# Reading an antibody interface on a glutaredoxin family protein

Our target is a glutaredoxin family protein from Gammaproteobacteria. The site spans a helix, the loop leading into it, and neighboring strands and loops. The binder is an antibody Fv, and every structure and binding effect we discuss is inferred by computation, not observed.

Here is the target: MLPESHDRSRICVYTRPGCHLCELLIDELLPLIRGRLDLEVLNIDTRPDWTEKYGMRIPVVEYAGQTLCQYHLDAAAIRSVLRNLPGSQARRNVYTSPRL

And here is the starting design: VH: QVQLVQSGSEVKKPGASVKVSCKASGYTSEYAVWSWVRQAPGQGLEWMGWILVFFGLTKYGNNLQGRVTVTTDTSTATAYMEVRSLTSDDTAVYYCARSTDGFFSSDLDVWGQGTLVTVSS VL: DVVMTQSPLSLPVTLGQPASISCRSSQSLLDYFGEARLNWFQQRPGQSPRRLIYKASTLQSGVPDRFSGSGSGTTFTLKISRVEAEDVGIYYCMQNRHYLYTFGQGTKVEIK

The predicted pose of the binder on its target:
Amino acid sequence: MLPESHDRSRICVYTRPGCHLCELLIDELLPLIRGRLDLEVLNIDTRPDWTEKYGMRIPVVEYAGQTLCQYHLDAAAIRSVLRNLPGSQARRNVYTSPRL
Amino acid sequence: QVQLVQSGSEVKKPGASVKVSCKASGYTSEYAVWSWVRQAPGQGLEWMGWILVFFGLTKYGNNLQGRVTVTTDTSTATAYMEVRSLTSDDTAVYYCARSTDGFFSSDLDVWGQGTLVTVSS
Amino acid sequence: DVVMTQSPLSLPVTLGQPASISCRSSQSLLDYFGEARLNWFQQRPGQSPRRLIYKASTLQSGVPDRFSGSGSGTTFTLKISRVEAEDVGIYYCMQNRHYLYTFGQGTKVEIK
Repeated sequence: MLPESHDRSRICVYTRPGCHLCELLIDELLPLIRGRLDLEVLNIDTRPDWTEKYGMRIPVVEYAGQTLCQYHLDAAAIRSVLRNLPGSQARRNVYTSPRL
Repeated sequence: QVQLVQSGSEVKKPGASVKVSCKASGYTSEYAVWSWVRQAPGQGLEWMGWILVFFGLTKYGNNLQGRVTVTTDTSTATAYMEVRSLTSDDTAVYYCARSTDGFFSSDLDVWGQGTLVTVSS
Repeated sequence: DVVMTQSPLSLPVTLGQPASISCRSSQSLLDYFGEARLNWFQQRPGQSPRRLIYKASTLQSGVPDRFSGSGSGTTFTLKISRVEAEDVGIYYCMQNRHYLYTFGQGTKVEIK
């Protein structure tokens, strides 16, 4: 099952398992979004269209269908997303692909 | 296949600096991670820090931050590690180790031969 | 910092017999996909370390299959099914899940 492009409760990171740069970015991202957004960590090799689109670009951070940053975290972009969220909600979930 | 060759042994006086080089040959990736590890005589391995080449991002061990600088020269495929303000406690063999790509499956899988640095008055 | 604790620190072994080394971490070593970032290194006398095992149980290419690793989360084991003379040396576990990489104290393996 694919992430909805307009799901405003989640932020997605396109990765590969074992990617050093990807893991560094996610470790930085989690503290910024804790309690505000759910995180979805996606393995691009579970889908041929993701492999084609993202294979030379990982990690890629997307929110509501828009790329926020790639390779390194853009904390200002993340904070901008957080400022525009509707009311407070507890968000603590990390979801991983694959959907196998 | 990556091979790592380090600069030769050095003898230094307390208060001096030392800069060890580590040259890679063979195929390498700009996403590689270079780590530096030292081993004092009769002691275990101590990780000193790493550099992620693509971003120049560095991390250092807690006791070494401030005295250690790790850099790279991509044109010569060479990494450098400098320790400033040497004391006798810095006497050790200094190893470089590297991934061949940006994945943990190759992290620290290739090691240099080591460089003995002796600090004595 | 993640503390890595090895046991035993000295392991006299008999040729042809099995040997086992434990490693415990002070924090979980699981990544976001459930793989443990635990590595085992061997350092023979006078040599650089070499990696034997990564991801807790994956054997490095060129390493004999008498070596195996197991464990997940915080507790890990390196096994040698039949010790050979060339297996003498010091064995280290190391974690690379958290950016301040840390080694265990080392286990010296020597023939009785």

Numbering runs sequentially along each chain. Binder residues carry VH or VL, and residues without a prefix are the target's. We build each variant on the best design so far.

## 1. VL F33→I

We begin in CDR-L1, where VL F33 rests against P17, V41 and N43. Scoring VL F33→I suggests much poorer binding. The variant has no reliable pose, so we keep phenylalanine. Perhaps a short, branched side chain cannot cover this patch as a flat ring does.

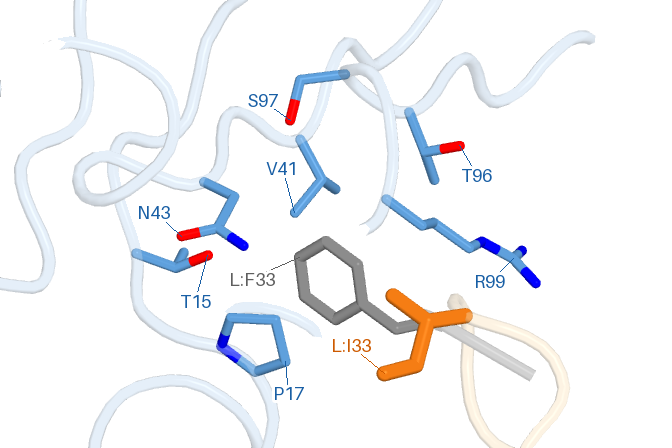
VL F33→I near P17, V41 and N43, with the old side chain gray, the new one orange and target residues blue. Each close-up shows one of several predicted models, with close polar atoms joined by dashes; the text goes by what most predictions agree on, which may be fewer bonds.

## 2. VH F104→Y

In CDR-H3, VH F104 touches G18, H20 and E23, and its backbone hydrogen-bonds to that of G18. Adding a hydroxyl likely leaves complex formation about the same. Tyrosine keeps those contacts, though VL Y32 and VL R97 stop packing against E23. The hydroxyl seems to offer nothing, and phenylalanine stays.

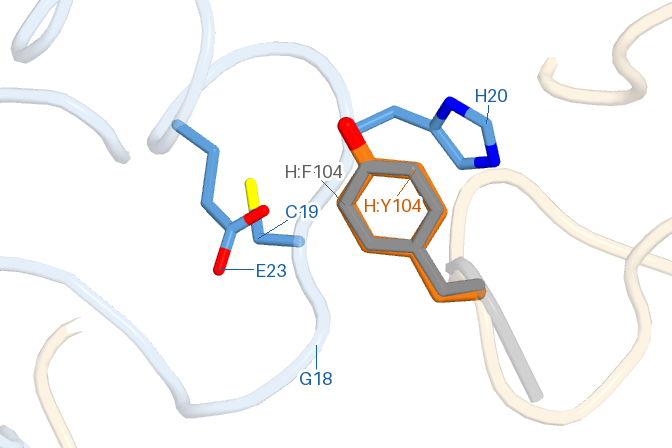
VH F104→Y beside G18, C19, H20 and E23.

## 3. VL R97→S

VL R97, in CDR-L3, lies against E23 and forms salt bridges with it and D27. In simulations, the serine variant is predicted to bind far less favorably than the best design so far. No dependable pose emerges, presumably because serine has neither the charge nor the reach for these acids. We keep arginine.

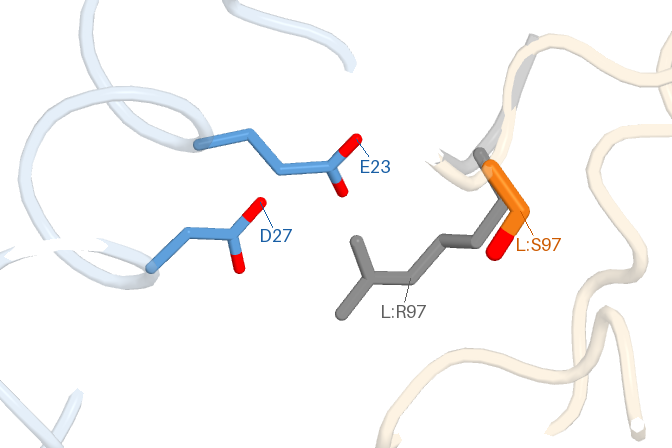
VL R97→S near E23 and D27, with the two designs superimposed.

## 4. VL R37→Q

E23 also forms a salt bridge with VL R37 in CDR-L1. Scoring the glutamine variant suggests poorer binding. Glutamine makes no lasting target contact, and packing around H20 and E23 shifts. A neutral amide is probably a weak substitute for a positive charge here, so we discard it.

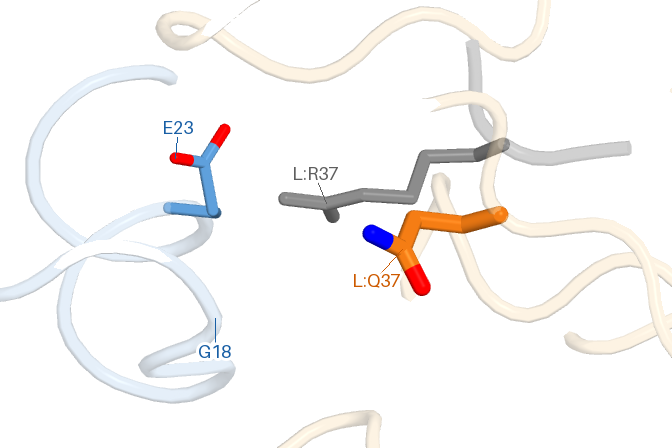
VL R37→Q with G18 and E23.

## 5. VH T100→N

VH T100 sits in CDR-H3 without steady contact with the target. Changing it to asparagine likely favors complex formation, and we carry it forward.

Asparagine makes no steady contact either, but the interface rearranges. VH Y31 reaches M56, and VH F103 leaves R16 for M56 and I58, while VH V33 and VH G102 lose their contacts with H20. The benefit may come indirectly, through the shape of the loop.

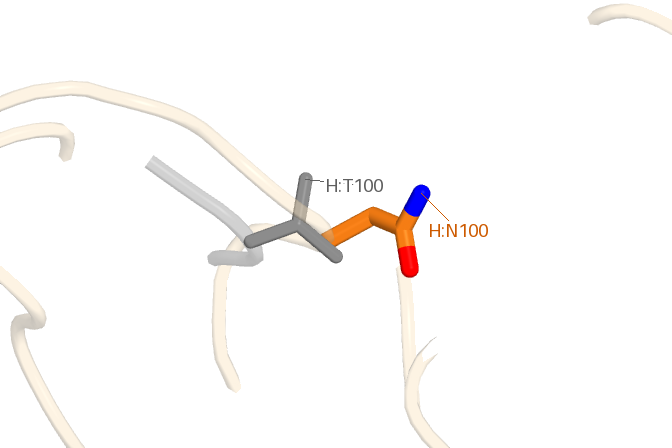
VH T100→N in superimposed designs, with no target residue near enough to draw.

## 6. VH F55→L

Over in CDR-H2, VH F55 lies against L21, Y71 and H72. The leucine variant is computed to bind about as favorably as the best design so far. Leucine retains L21 and H72 but not Y71, and CDR-H3 loses contacts with I58 and H20. A smaller hydrophobic group appears adequate, but with no gain we keep phenylalanine.

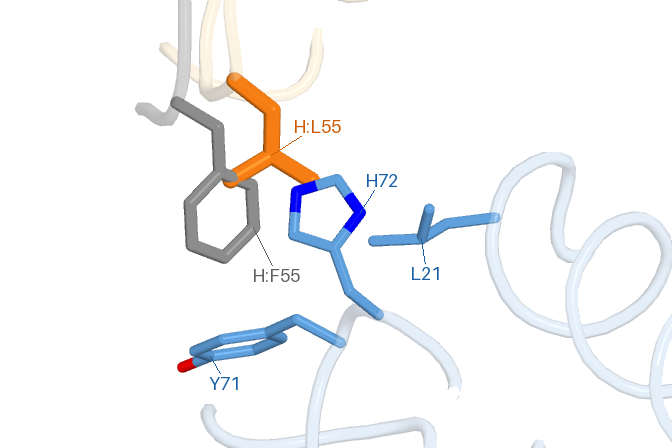
VH F55→L beside L21, Y71 and H72.

## 7. VL Y32→K

VL Y32, in CDR-L1, nestles against I26, L30 and V41 and hydrogen-bonds to D27. Scoring VL Y32→K suggests much poorer binding, so tyrosine stays. The complex cannot be placed with confidence. Lysine could in principle pair with D27, but its charge probably suits the hydrophobic neighbors badly.

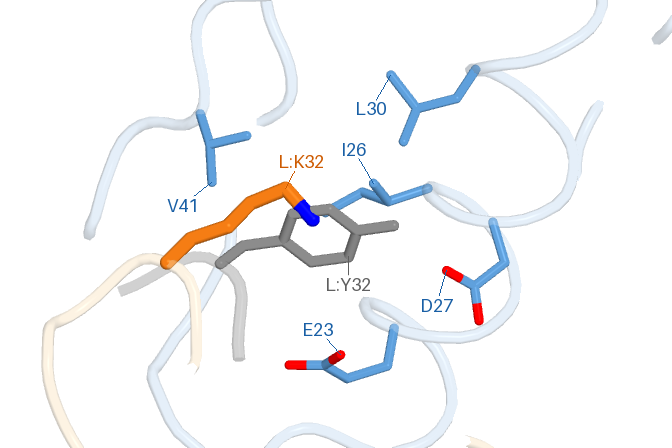
VL Y32→K among E23, I26, D27, L30 and V41.

## 8. VL Y32→N

Now take the same tyrosine, with its hydrophobic contacts and bond to D27, and substitute asparagine. This likely disfavors complex formation strongly, and we drop it. Again the pose is uncertain. Asparagine can donate a hydrogen bond, but it seems too small and polar to replace the ring.

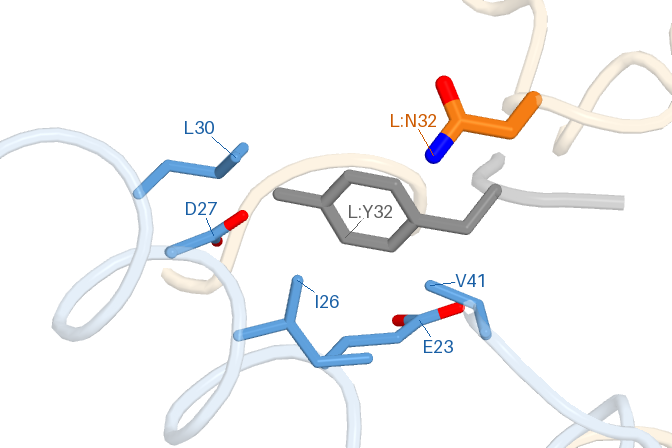
VL Y32→N near I26, D27, L30 and V41, with the two designs superimposed.

## 9. VL Y32→F

Phenylalanine keeps that ring and removes the hydroxyl that meets D27. In simulations, this variant is predicted to bind less favorably than the best design so far, and tyrosine remains.

The ring still touches I26 and V41, but L30 and the hydrogen bond are lost, as are the salt bridges from VL R37 to E23 and VL R97 to D27. New contacts with L24 and G18 evidently do not compensate. The hydroxyl may help align the light chain on the helix.

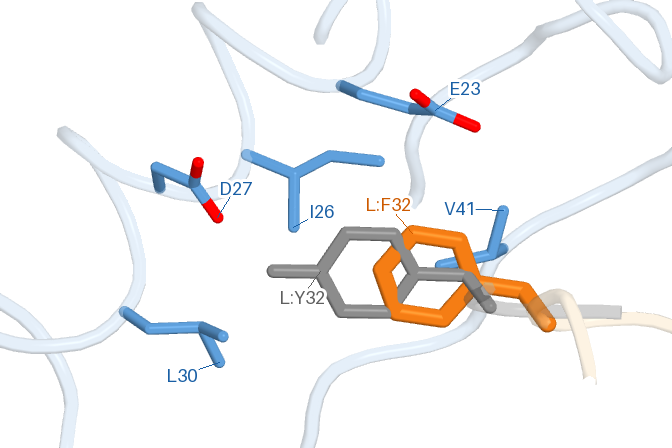
VL Y32→F beside E23, I26, D27, L30 and V41.

## 10. VH F103→Y / VL R37→K

Here two mutations come together. VH F103 rests on M56 and I58, and VL R37 pairs with E23. Scoring the pair suggests better binding, and we adopt both.

VH Y103 keeps the packing, adds C19 and hydrogen-bonds to the backbone of M56 and I58. VL K37 preserves the salt bridge. The new hydrogen bonds are a plausible explanation, but we cannot separate the two mutations' contributions.

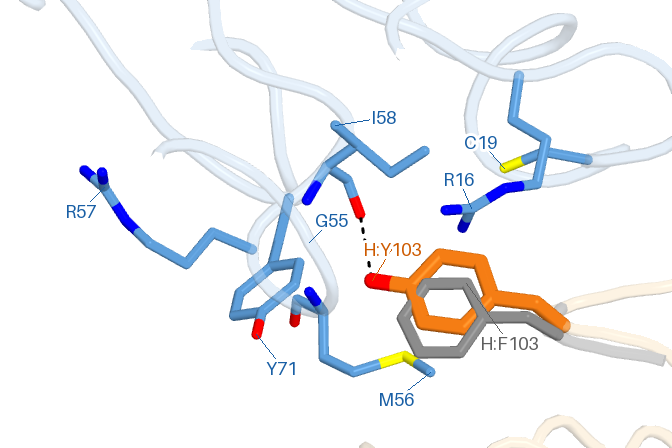
VH F103→Y near C19, M56, R57 and I58.

## 11. VL Y101→F

VL Y101, in CDR-L3, now only grazes H20. Removing its hydroxyl likely leaves complex formation essentially unaffected. Phenylalanine settles against H20, so the hydroxyl seems dispensable here. Without an advantage, we stay with tyrosine.

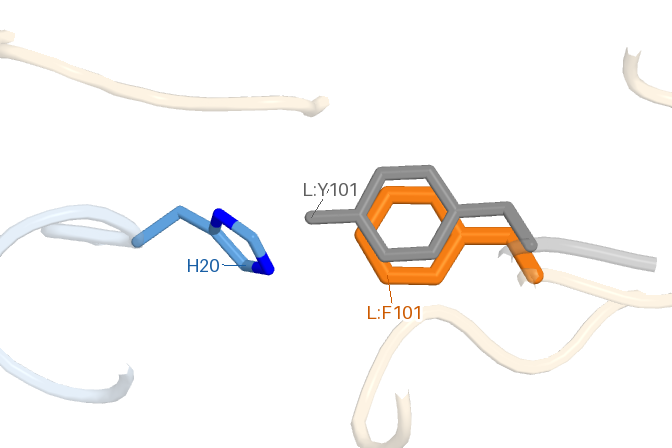
VL Y101→F next to H20.

## 12. VL F33→L

We return to VL F33, still on P17, V41 and N43. From simulations of the complex, the leucine variant is expected to bind less favorably than the best design so far, and we set it aside. Leucine touches the same residues, so the contacts alone do not explain the loss. Together with isoleucine, it hints that this patch prefers a broad aromatic face.

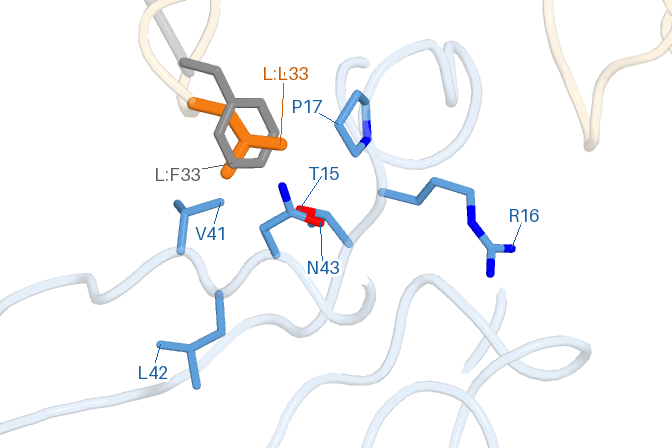
VL F33→L against P17, V41 and N43.

## 13. VH Y103→R

VH Y103 packs against C19, M56 and I58 and bonds to the backbone of the latter pair. Scoring the arginine variant suggests much poorer binding. Those contacts vanish, and the new positive charge sits near R16. Lost packing and repulsion probably both contribute, so we keep tyrosine.

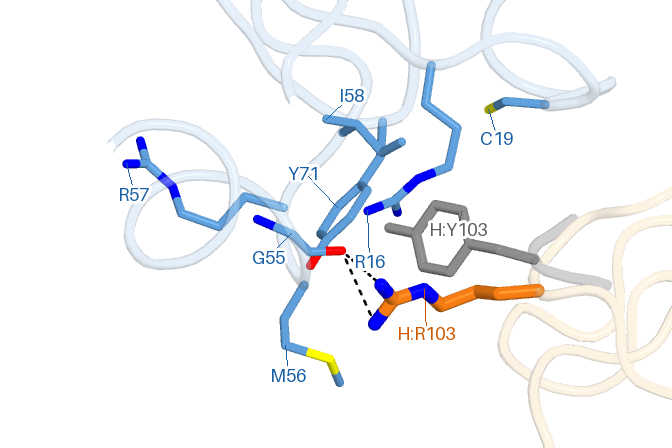
VH Y103→R with R16, C19, M56 and I58.

## 14. VL Y32→F

We revisit this mutation in the updated design, where VL Y32 touches E23, I26, D27, L30 and V41 and hydrogen-bonds to D27. The change likely disfavors complex formation here too. Phenylalanine holds the hydrophobic contacts and adds Y95, but loses E23 and D27. That again points to the hydroxyl, and tyrosine stays.

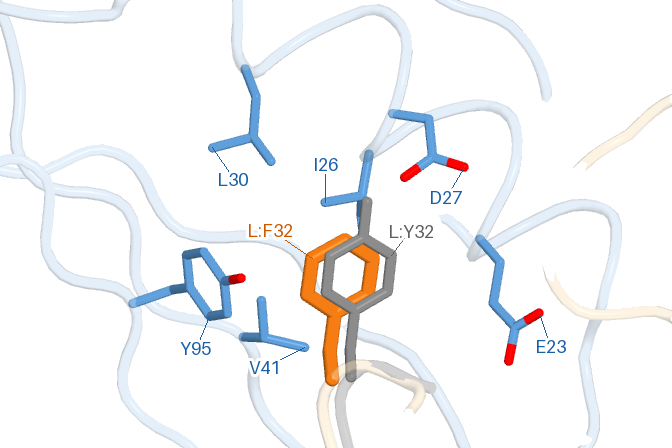
VL Y32→F near E23, I26, D27, L30, V41 and Y95.

## 15. VH F104→G

By now VH F104 lies against C19, L21 and Y71, with backbone-to-backbone hydrogen bonds to H20 and L21. In simulations, the glycine variant is predicted to bind far less favorably than the best design so far, so we reject it.

Glycine's backbone bonds to G18 and H20, but the ring's packing is gone. VH Y103 also loses M56, and VH F54 loses Y71. Since tyrosine was tolerated earlier, a bulky ring probably helps seat this loop.

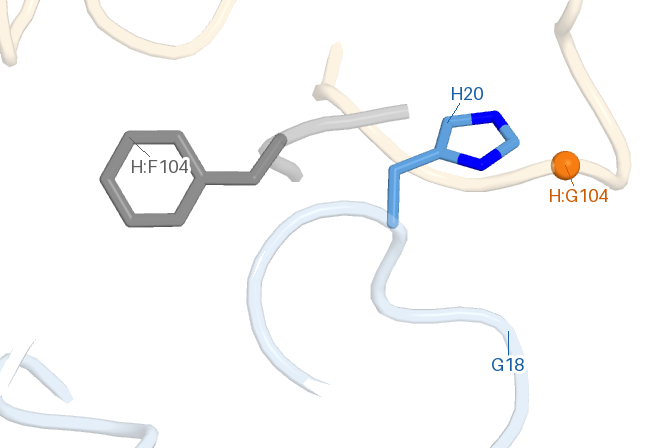
VH F104→G near G18 and H20, with the two designs superimposed.

## 16. VH S106→V

VH S106, in CDR-H3, touches H20 and hydrogen-bonds to it through both backbone and side chain. Scoring VH S106→V suggests better binding, and we keep it. Valine retains the backbone bond and the packing while giving up the hydroxyl's bond. A larger nonpolar surface against the histidine ring may be worth more.

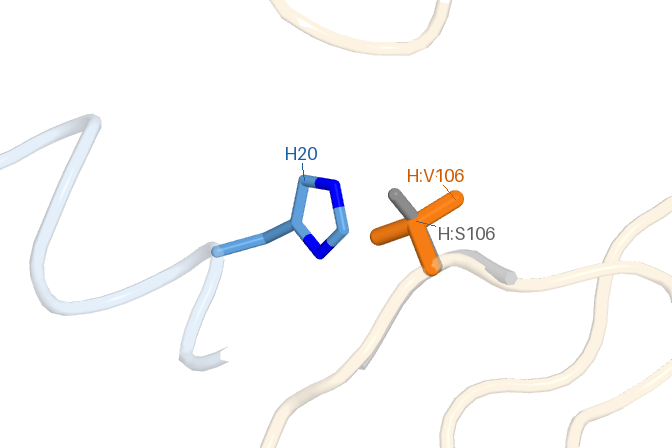
VH S106→V beside H20.

## What this target wants

The best design overall carries VH T100→N / VH F103→Y / VH S106→V / VL R37→K. It is predicted to bind far better than the start, with a confidently modelled interface.

Here is its sequence: VH: QVQLVQSGSEVKKPGASVKVSCKASGYTSEYAVWSWVRQAPGQGLEWMGWILVFFGLTKYGNNLQGRVTVTTDTSTATAYMEVRSLTSDDTAVYYCARSNDGYFSVDLDVWGQGTLVTVSS VL: DVVMTQSPLSLPVTLGQPASISCRSSQSLLDYFGEAKLNWFQQRPGQSPRRLIYKASTLQSGVPDRFSGSGSGTTFTLKISRVEAEDVGIYYCMQNRHYLYTFGQGTKVEIK

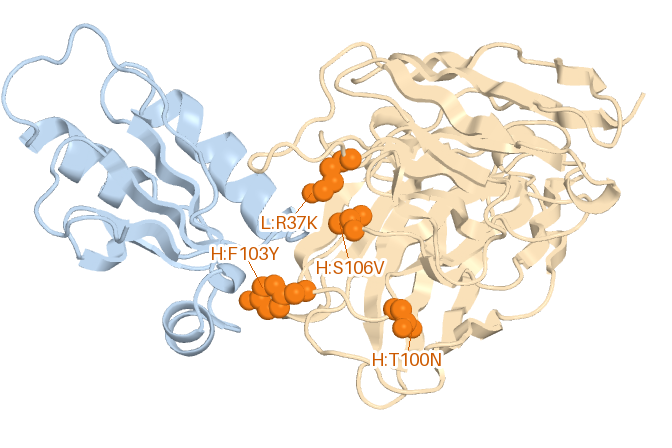
The whole final complex, with the target pale blue, the binder pale orange and side chains that differ from the start as orange spheres.

On the light chain, the predictions favor positive side chains at VL 37 and VL 97, facing E23 and D27. They favor tyrosine at VL 32, with its ring on I26, L30 and V41 and its hydroxyl on D27, and phenylalanine at VL 33 over P17, V41 and N43.

On the heavy chain, they favor tyrosine at VH 103, meeting M56 and I58, and an aromatic ring at VH 104 against C19, L21 and Y71. Valine suits VH 106 beside H20, and asparagine at VH 100 seems to help indirectly. VH 55 and VL 101 tolerate the conservative changes tried.

The predictions argue against neutralizing the partners of E23 and D27, removing the hydroxyl at VL 32, placing arginine at VH 103 near R16, or giving up the rings at VL 32, VL 33, VH 103 and VH 104.